Q: What surface of the target does this binder cover?

A: The target is a cupin type-2 domain-containing protein from unclassified Candidatus Rokubacteria. An 85-residue minibinder lays its third and fourth helices across a largely hydrophobic patch of strands and the neighbouring loops. Every structure and binding outcome here is computed, not measured.

Q: The target sequence is: MPIASLFDGQAPGSIIVSRKKDYPVVTFDGSSERWTVLGAGLFQGKIRAVVSTLGARSRGVTTEKVVIKPGQMKLFYVLQGKVVLHYNGDRHVLETGDSALLDGGTPHGWENLGGKQAAALWVILG

The starting binder is: MSEREDLIRILVEALRELDEENPEDRDQIREVIREAIKEYGKFRNMTLQSYIQYIARRLESHGFSPDVIIDFAANFEERYRRRNR

Predicted complex (target, then binder):
């Protein structure tokens, strides 16, 4: 794929291939959460995707600082483990293979109450 | 143009997008840029990953949300890859 088409993001029929070795990895002070940032945005808008891992009996970092823009949507998909998704003060227990579609502008976060590492996919549309 | 100069330009471009979308955060973004440039001189042996992680933590310490940090990390890596390909 031509390098220019990666940065236009607007070309119909484009593909962006990303390799595991090239993904940025982000960790945060005071948290066992580790984010692997998948490919850049595509086409007419920005799509972000993150695979996050969260250590045993740990809380994720995101509950009160996740609001960037009104109307941002997120898909949360549990890749491994049993977790709690917090959304607008409510608690949702989700297991491997479960998913949720949520408003990213509403307070949310997640935690792993289990004894083993959990993993989830976040797809952020906005 | 040296690799250092290219990296600084890419950093400023990636962080400037945040500034345009969040004018109230301009001072904070400028401080992160200053910190990142200062630390680049110390990190000649750093990988791209280590540098991205450093900047992400500076953004976090200045109160930027995880979504902003994700946008930065993705944009910075793409711009860096484009320059090196």
């Amino acid at each position: 794929m031509p390098i220019a088409s990666l940065f236009d993001g607007q070309a119909p029929g484009s593909i962006i291939v990303s390799r595991k070795k090239d993904y940025p990895v982000v960790t945060f002070d005071g948290s066992s959460e580790r984010w692997t940032v998948l490919g850049a945005g595509l086409f007419q808008g920005k799509i972000r995707a993150v695979v996050s891992t969260l250590g045993a009996r740990s809380r994720g970092v995101t509950t009160e600082k996740v609001v960037i823009k009104p109307g941002q949507m997120k898909l949360f998909y549990v890749l491994q483990g049993k977790v709690v998704l917090h959304y607008n003060g409510d608690r949702h227990v989700l297991e491997t293979g479960d998913s949720a579609l949520l408003d990213g502008g509403t307070p949310h976060g997640w935690e792993n109450l289990g004894g083993k590492q959990a993993a989830a996919l976040w797809v952020i549309l906005g | 143009m040296s690799e250092r100069e290219d990296l600084i330009r890419i950093l400023v471009e990636a962080l400037r997008e945040l500034d345009e979308e969040n004018p109230e955060d301009r001072d904070q973004i400028r401080e992160v840029i200053r910190e990142a440039i200062k630390e680049y001189g110390k990190f000649r042996n750093m990988t791209l990953q280590s540098y991205i992680q450093y900047i992400a933590r500076r953004l976090e310490s200045h109160g930027f949300s995880p979504d902003v940090i994700i946008d930065f990390a993705a944009n910075f890596e793409e711009r860096y890859r484009r320059r090196n390909r």

In the first round, do Gln53→Ile and Glu60→Phe improve binding, or are they a liability?

A: They are predicted to be a severe liability. On binder helix 3, Gln53 hydrogen-bonds to target Thr27, including its backbone, while Glu60 rests against target Phe28. The variant has no reliable docked arrangement. Isoleucine cannot make those side-chain hydrogen bonds, a plausible cause, though Phe60 may also contribute. The starting design remains the incumbent.

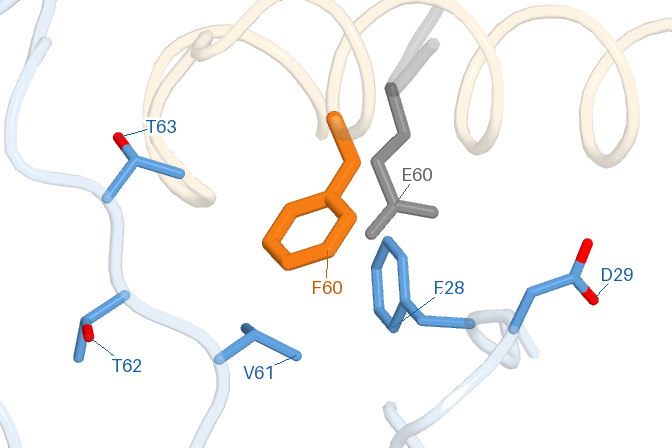
Glu60→Phe near target Phe28 and Val61, with the old side chain gray, the new one orange and target residues blue. Each close-up shows one of several predicted models, with close polar atoms joined by dashes; a bond that most other predictions lack is treated as absent in the text.

Q: Which way does affinity move with Glu17→Asp and Arg82→Leu?

A: Predicted affinity stays about where it is. Binder positions 17, in helix 1, and 82, in helix 4, make no consistent target contact before or after. Neither substitution is kept.

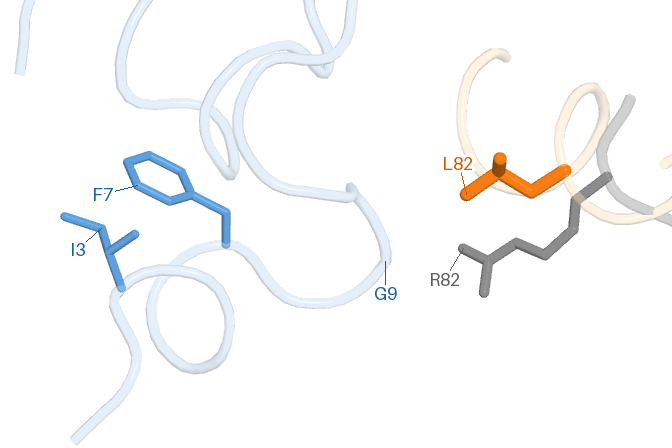
Arg82→Leu, with target Ile3, Phe7 and Gly9.

Q: Do Ser65→Leu and Glu78→Tyr cost any binding?

A: No, modelled binding holds. Binder loop position 65 trades contact with target Val66 for Val67. Binder Glu78 only grazes target Gly41, and the larger tyrosine merely brushes Ala40 and Gly41, apparently burying little of its ring. The incumbent stays.

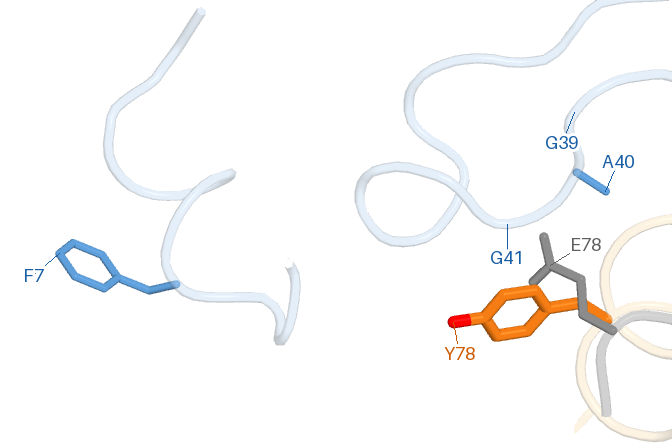
Glu78→Tyr, with target Gly39, Ala40 and Gly41.

Q: Imagine the incumbent with only Arg79→Ile and Arg82→Asp. How would its affinity compare?

A: It is expected to be comparable. These helix 4 positions have no lasting target contact in either version, which may be why such a sizeable change in charge matters so little. Neither is carried forward.

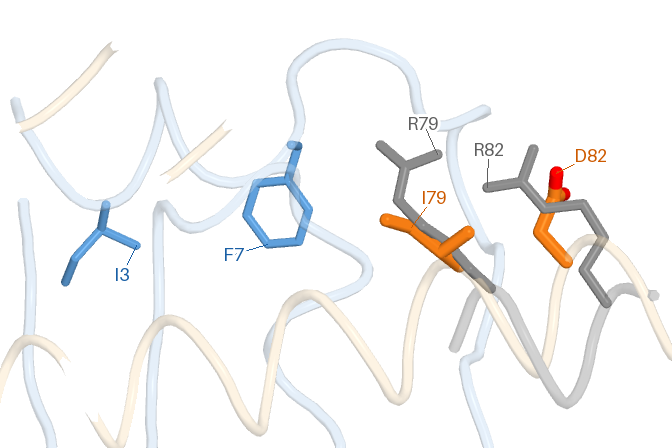
Arg79→Ile and Arg82→Asp, with target Ile3 and Phe7.

Q: Are Asn22→Phe and Phe64→Ala a help or a liability?

A: They improve predicted binding, and both enter the incumbent. The contacts don't explain why: neither binder loop position steadily engages the target before or after, and binder Ile69 loses its contact with target Phe28.

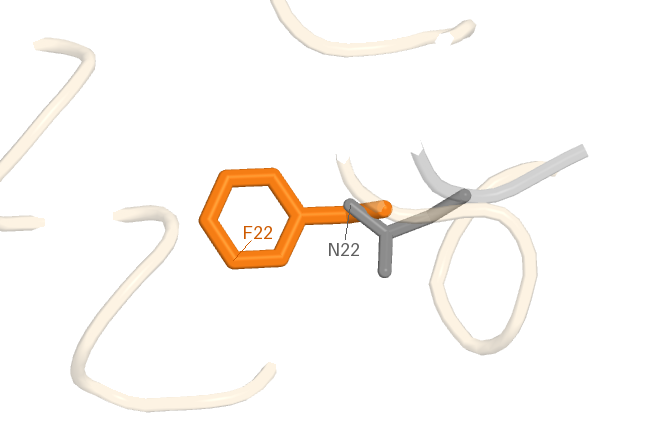
Asn22→Phe, with the old binder laid onto the new pose and no target residue close enough to draw.

Q: In which direction do Glu24→Phe and Ile70→Val take affinity?

A: Downward, in the prediction, so both are dropped. Binder loop position 24 has no settled contact either way. On helix 4, Ile70 sits against target Trp35 and Val50. Valine keeps those partners, and binder Ile69 regains target Phe28. With one carbon fewer, valine may fill the hydrophobic patch less well, but its effect isn't separated from that of Phe24.

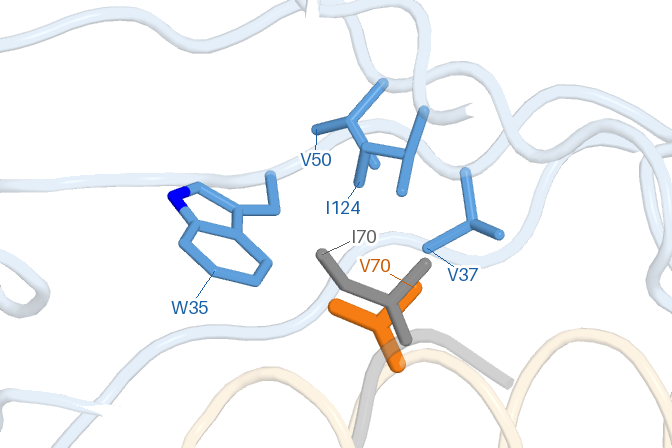
Ile70→Val, with target Trp35, Val37, Val50 and Ile124.

Q: Is there a cost to Glu24→Phe with Ala74→Ile?

A: Yes, a large loss of computed binding, and the incumbent stands. Binder Phe24 again finds no steady partner. On helix 4, Ala74 lies against target Ala40, whereas isoleucine meets target Val37 and Arg48 instead. A branched side chain may be too bulky where the helix approaches closely, although Phe24 could share the blame.

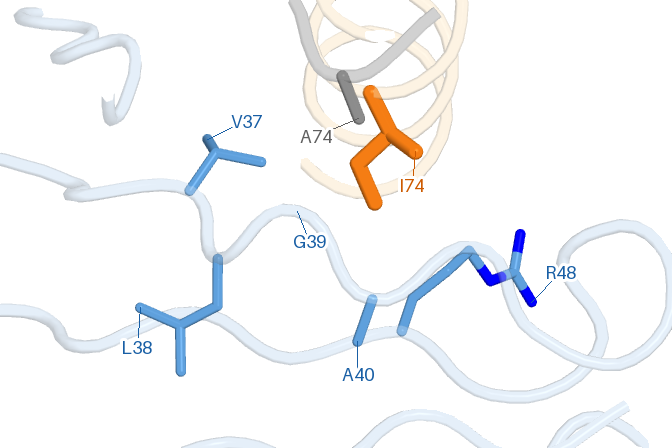
Ala74→Ile, with target Val37, Ala40 and Arg48.

Q: Suppose the only differences are Gln53→Asn and Glu77→Phe. How does affinity compare?

A: It is predicted to be roughly unchanged, and neither is kept. Binder Asn53 preserves the hydrogen bonds to target Thr27 but loses the snug packing there. On helix 4, Phe77 spreads from glutamate's partner, target Pro24, onto Asp22 and Tyr23. The binder shifts, its Glu21 forming a salt bridge with target Arg48 and its Ile52 leaving target Pro24. Gains and losses may cancel.

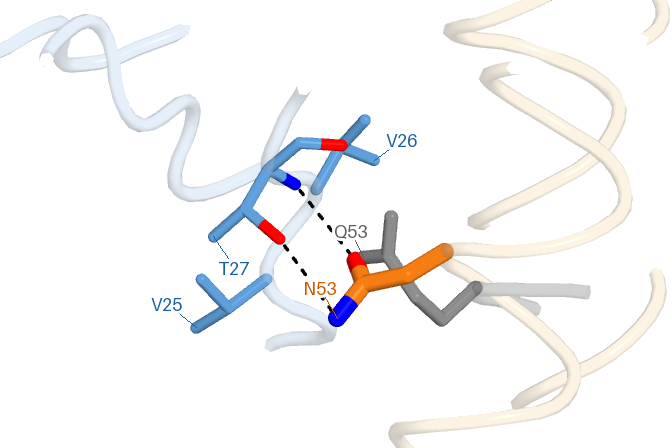
Gln53→Asn, with target Val25, Val26 and Thr27.

Q: Do Gln53→Asp and Glu77→Gln improve binding or hinder it?

A: They improve it in the model, and both are carried forward. Binder Asp53 retains the hydrogen bonds and packing with target Thr27. Gln77 stays against target Pro24 and adds a hydrogen bond to the backbone of target Asp22, plausibly because an amide can donate where a carboxylate cannot.

The binder shifts here too, its Glu21 pairing with target Arg48 and its Ile52 leaving Pro24. Binder Arg57 also gains a hydrogen bond to the backbone of target Thr27 and contact with Phe28. Neither substitution can take the credit alone.

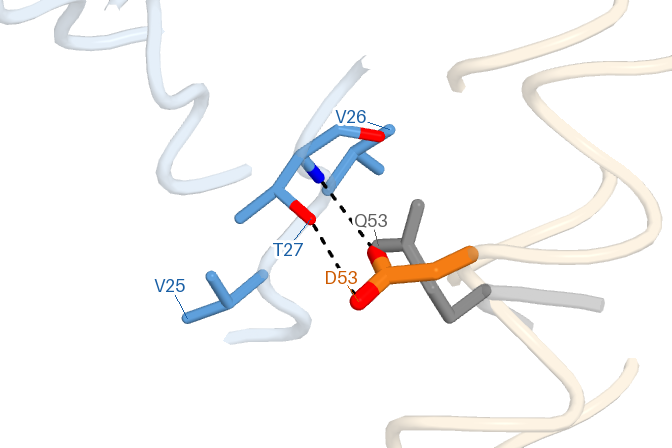
Gln53→Asp, with target Val25, Val26 and Thr27.

Q: Where does affinity go with Leu48→Arg and Glu78→Ala?

A: Predicted affinity falls, so the incumbent stays. Neither binder position 48, in helix 3, nor 78 holds a target contact before or after. Elsewhere, binder Ile70 loses target Ala40, while binder Ala73 and Arg81 pick up target Pro24 and Asp22, respectively. The effect seems indirect, with no clear cause in the contacts.

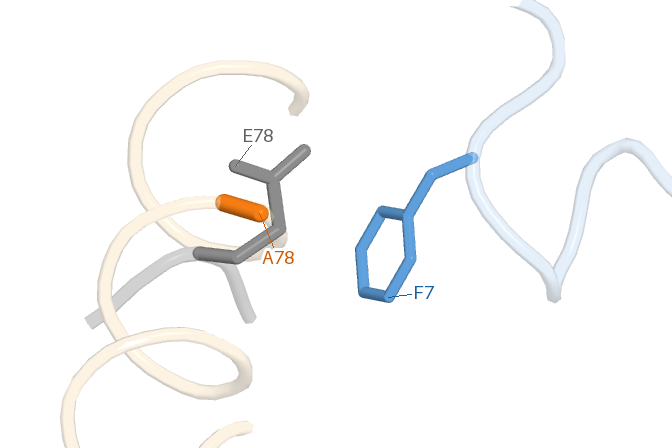
Glu78→Ala, with target Phe7.

Q: Does Leu48→Arg with Pro66→Asn cost anything?

A: Yes, modelled binding weakens, and neither is kept. The new arginine only skims target Lys21 and Asp22. At the start of helix 4, Pro66 touches target Trp35 and Thr63, while asparagine keeps only Trp35. The binder moves and gains some packing along helix 4, but its Glu21 loses the salt bridge, its Arg57 the bond to the target Thr27 backbone, and its Ile70 the contact with target Ala40. Those losses may outweigh the gains.

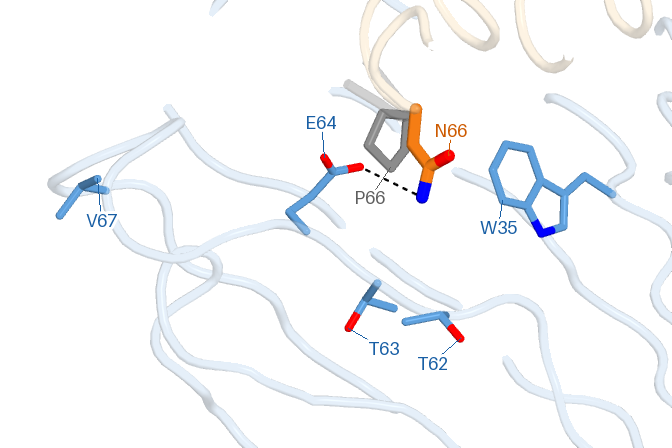
Pro66→Asn, with target Trp35 and Thr63.

Q: Picture the incumbent with just Asp53→Gln and Pro66→Asn. How would it compare?

A: Its expected affinity is lower, so both are dropped. Binder Gln53 still hydrogen-bonds to target Thr27, but nearby Arg57 loses its hold on the Thr27 backbone and Phe28. Binder Asn66 again lacks target Thr63. Aspartate may help position its neighbour a helical turn away, though this pair doesn't isolate that effect.

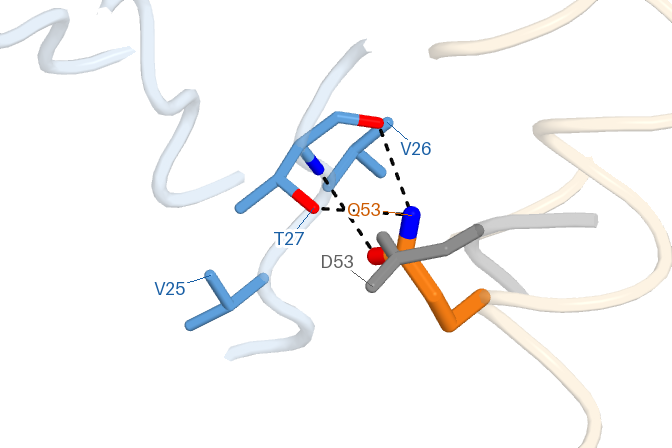
Asp53→Gln, with target Val25, Val26 and Thr27.

Q: Are Arg57→Asn and Pro66→Val an improvement or a liability?

A: A predicted improvement, and both join the incumbent. Binder Asn57 gives up arginine's salt bridge to target Asp29 and its bond to the Thr27 side chain. It hydrogen-bonds to the backbones of both residues, though, and still lies against Phe28 and Asp29. A short amide may suit this loop's backbone better than a long, flexible cation. Binder Val66 keeps target Trp35 and loses Thr63, and its share of the gain is unknown.

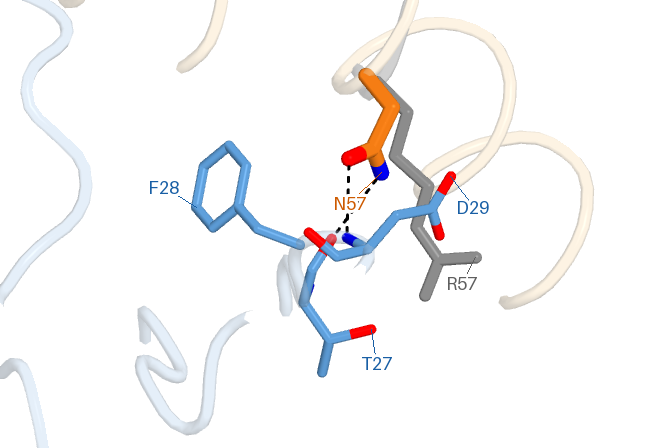
Arg57→Asn, with target Thr27, Phe28 and Asp29.

Q: Which way does affinity move with Val66→Asn and Glu78→Ala?

A: Essentially nowhere, by prediction, and the incumbent is unchanged. Binder Asn66 touches target Trp35 as valine does, and position 78 remains without a steady partner. This hints that the earlier losses involving Asn66 or Ala78 owe more to the accompanying substitutions, although the background differs.

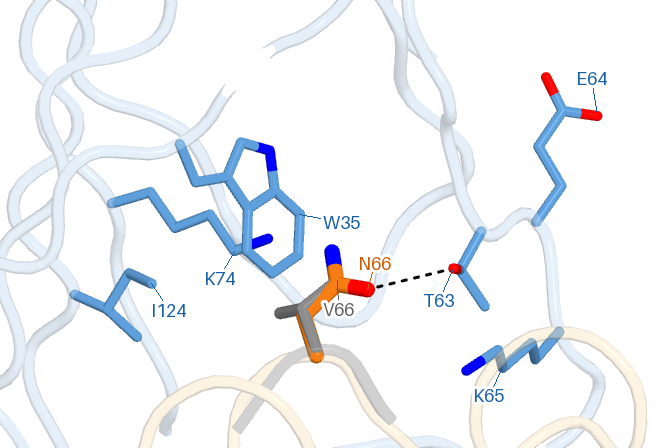
Val66→Asn, with target Trp35, Thr63, Glu64 and Lys65.

Q: Do Asp53→Gln and Asn57→Val cost binding?

A: Yes, the predicted loss is large, and both are rejected. Binder Gln53 maintains the contacts with target Thr27, but Val57 only grazes Thr27, Phe28 and Asp29, and its side chain cannot hydrogen-bond to their backbone. Binder Glu21 also loses target Arg48. The missing amide at 57 is a likely cause, with Gln53 possibly adding to it.

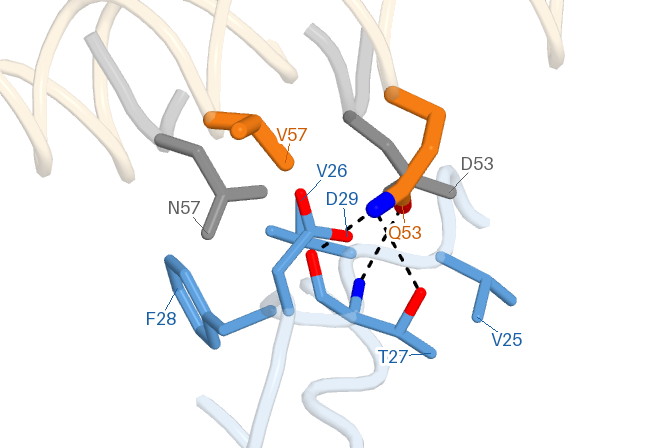
Asp53→Gln and Asn57→Val, with target Thr27, Phe28 and Asp29.

Q: Imagine changing only Val12→Leu and Glu60→His. How would affinity compare?

A: Computed affinity is comparable, so neither is adopted. Binder position 12, in helix 1, has no regular target contact with either residue. His60 leans on target Phe28 and Val61 just as glutamate does, suggesting that this contact doesn't need a negative charge.

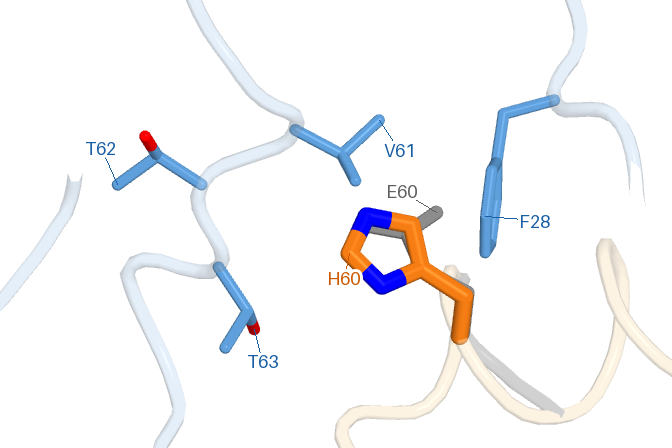
Glu60→His, with target Phe28 and Val61.

Q: Which design is best overall?

A: The incumbent carrying Asn22→Phe, Gln53→Asp, Arg57→Asn, Phe64→Ala, Pro66→Val and Glu77→Gln. It is predicted to bind far better than the start, with a confidently modelled interface.

Its sequence is: MSEREDLIRILVEALRELDEEFPEDRDQIREVIREAIKEYGKFRNMTLQSYIDYIANRLESHGASVDVIIDFAANFQERYRRRNR

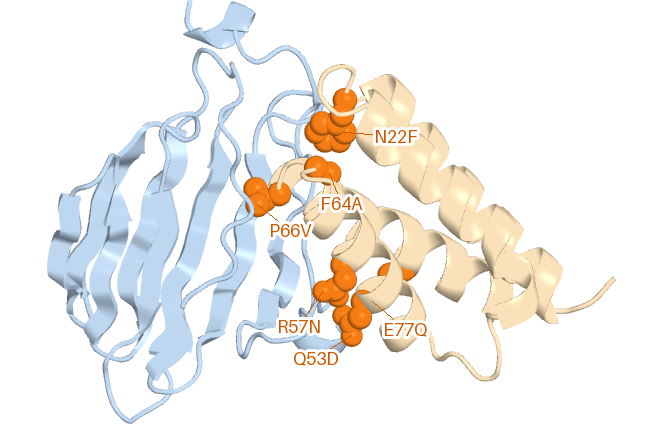
The whole final complex, with the target pale blue, the binder pale orange and side chains that differ from the start as orange spheres.

Q: What does this target want from a binder?

A: On helix 3, the predictions favor polar side chains that hydrogen-bond to the target loop from Val25 to Asp29: binder Gln49 and the short Asp53 and Asn57. Binder position 60 covers target Phe28 and Val61 with either glutamate or histidine.

On helix 4, they favor a hydrophobic centre with polar edges. Binder Val66, Ile69 and Ile70 gather on target Trp35, with Ile70 also reaching Val37, Ala40 and Val50, while position 66 tolerates asparagine. Binder Glu21, Asp67 and Asp71 form salt bridges with target Arg48, which binder Phe22 also touches in the final complex. Binder Gln77 and Arg81 hold target Asp22 through its backbone and its charge, respectively.

The cautions are inferences, since every substitution comes paired. The predictions argue against hydrophobic replacements at binder positions 53 and 57, a smaller residue at 70, bulk at 74, arginine at 48 and possibly phenylalanine at 24. The changes tried at 12, 17, 78, 79 and 82 offer no predicted gain.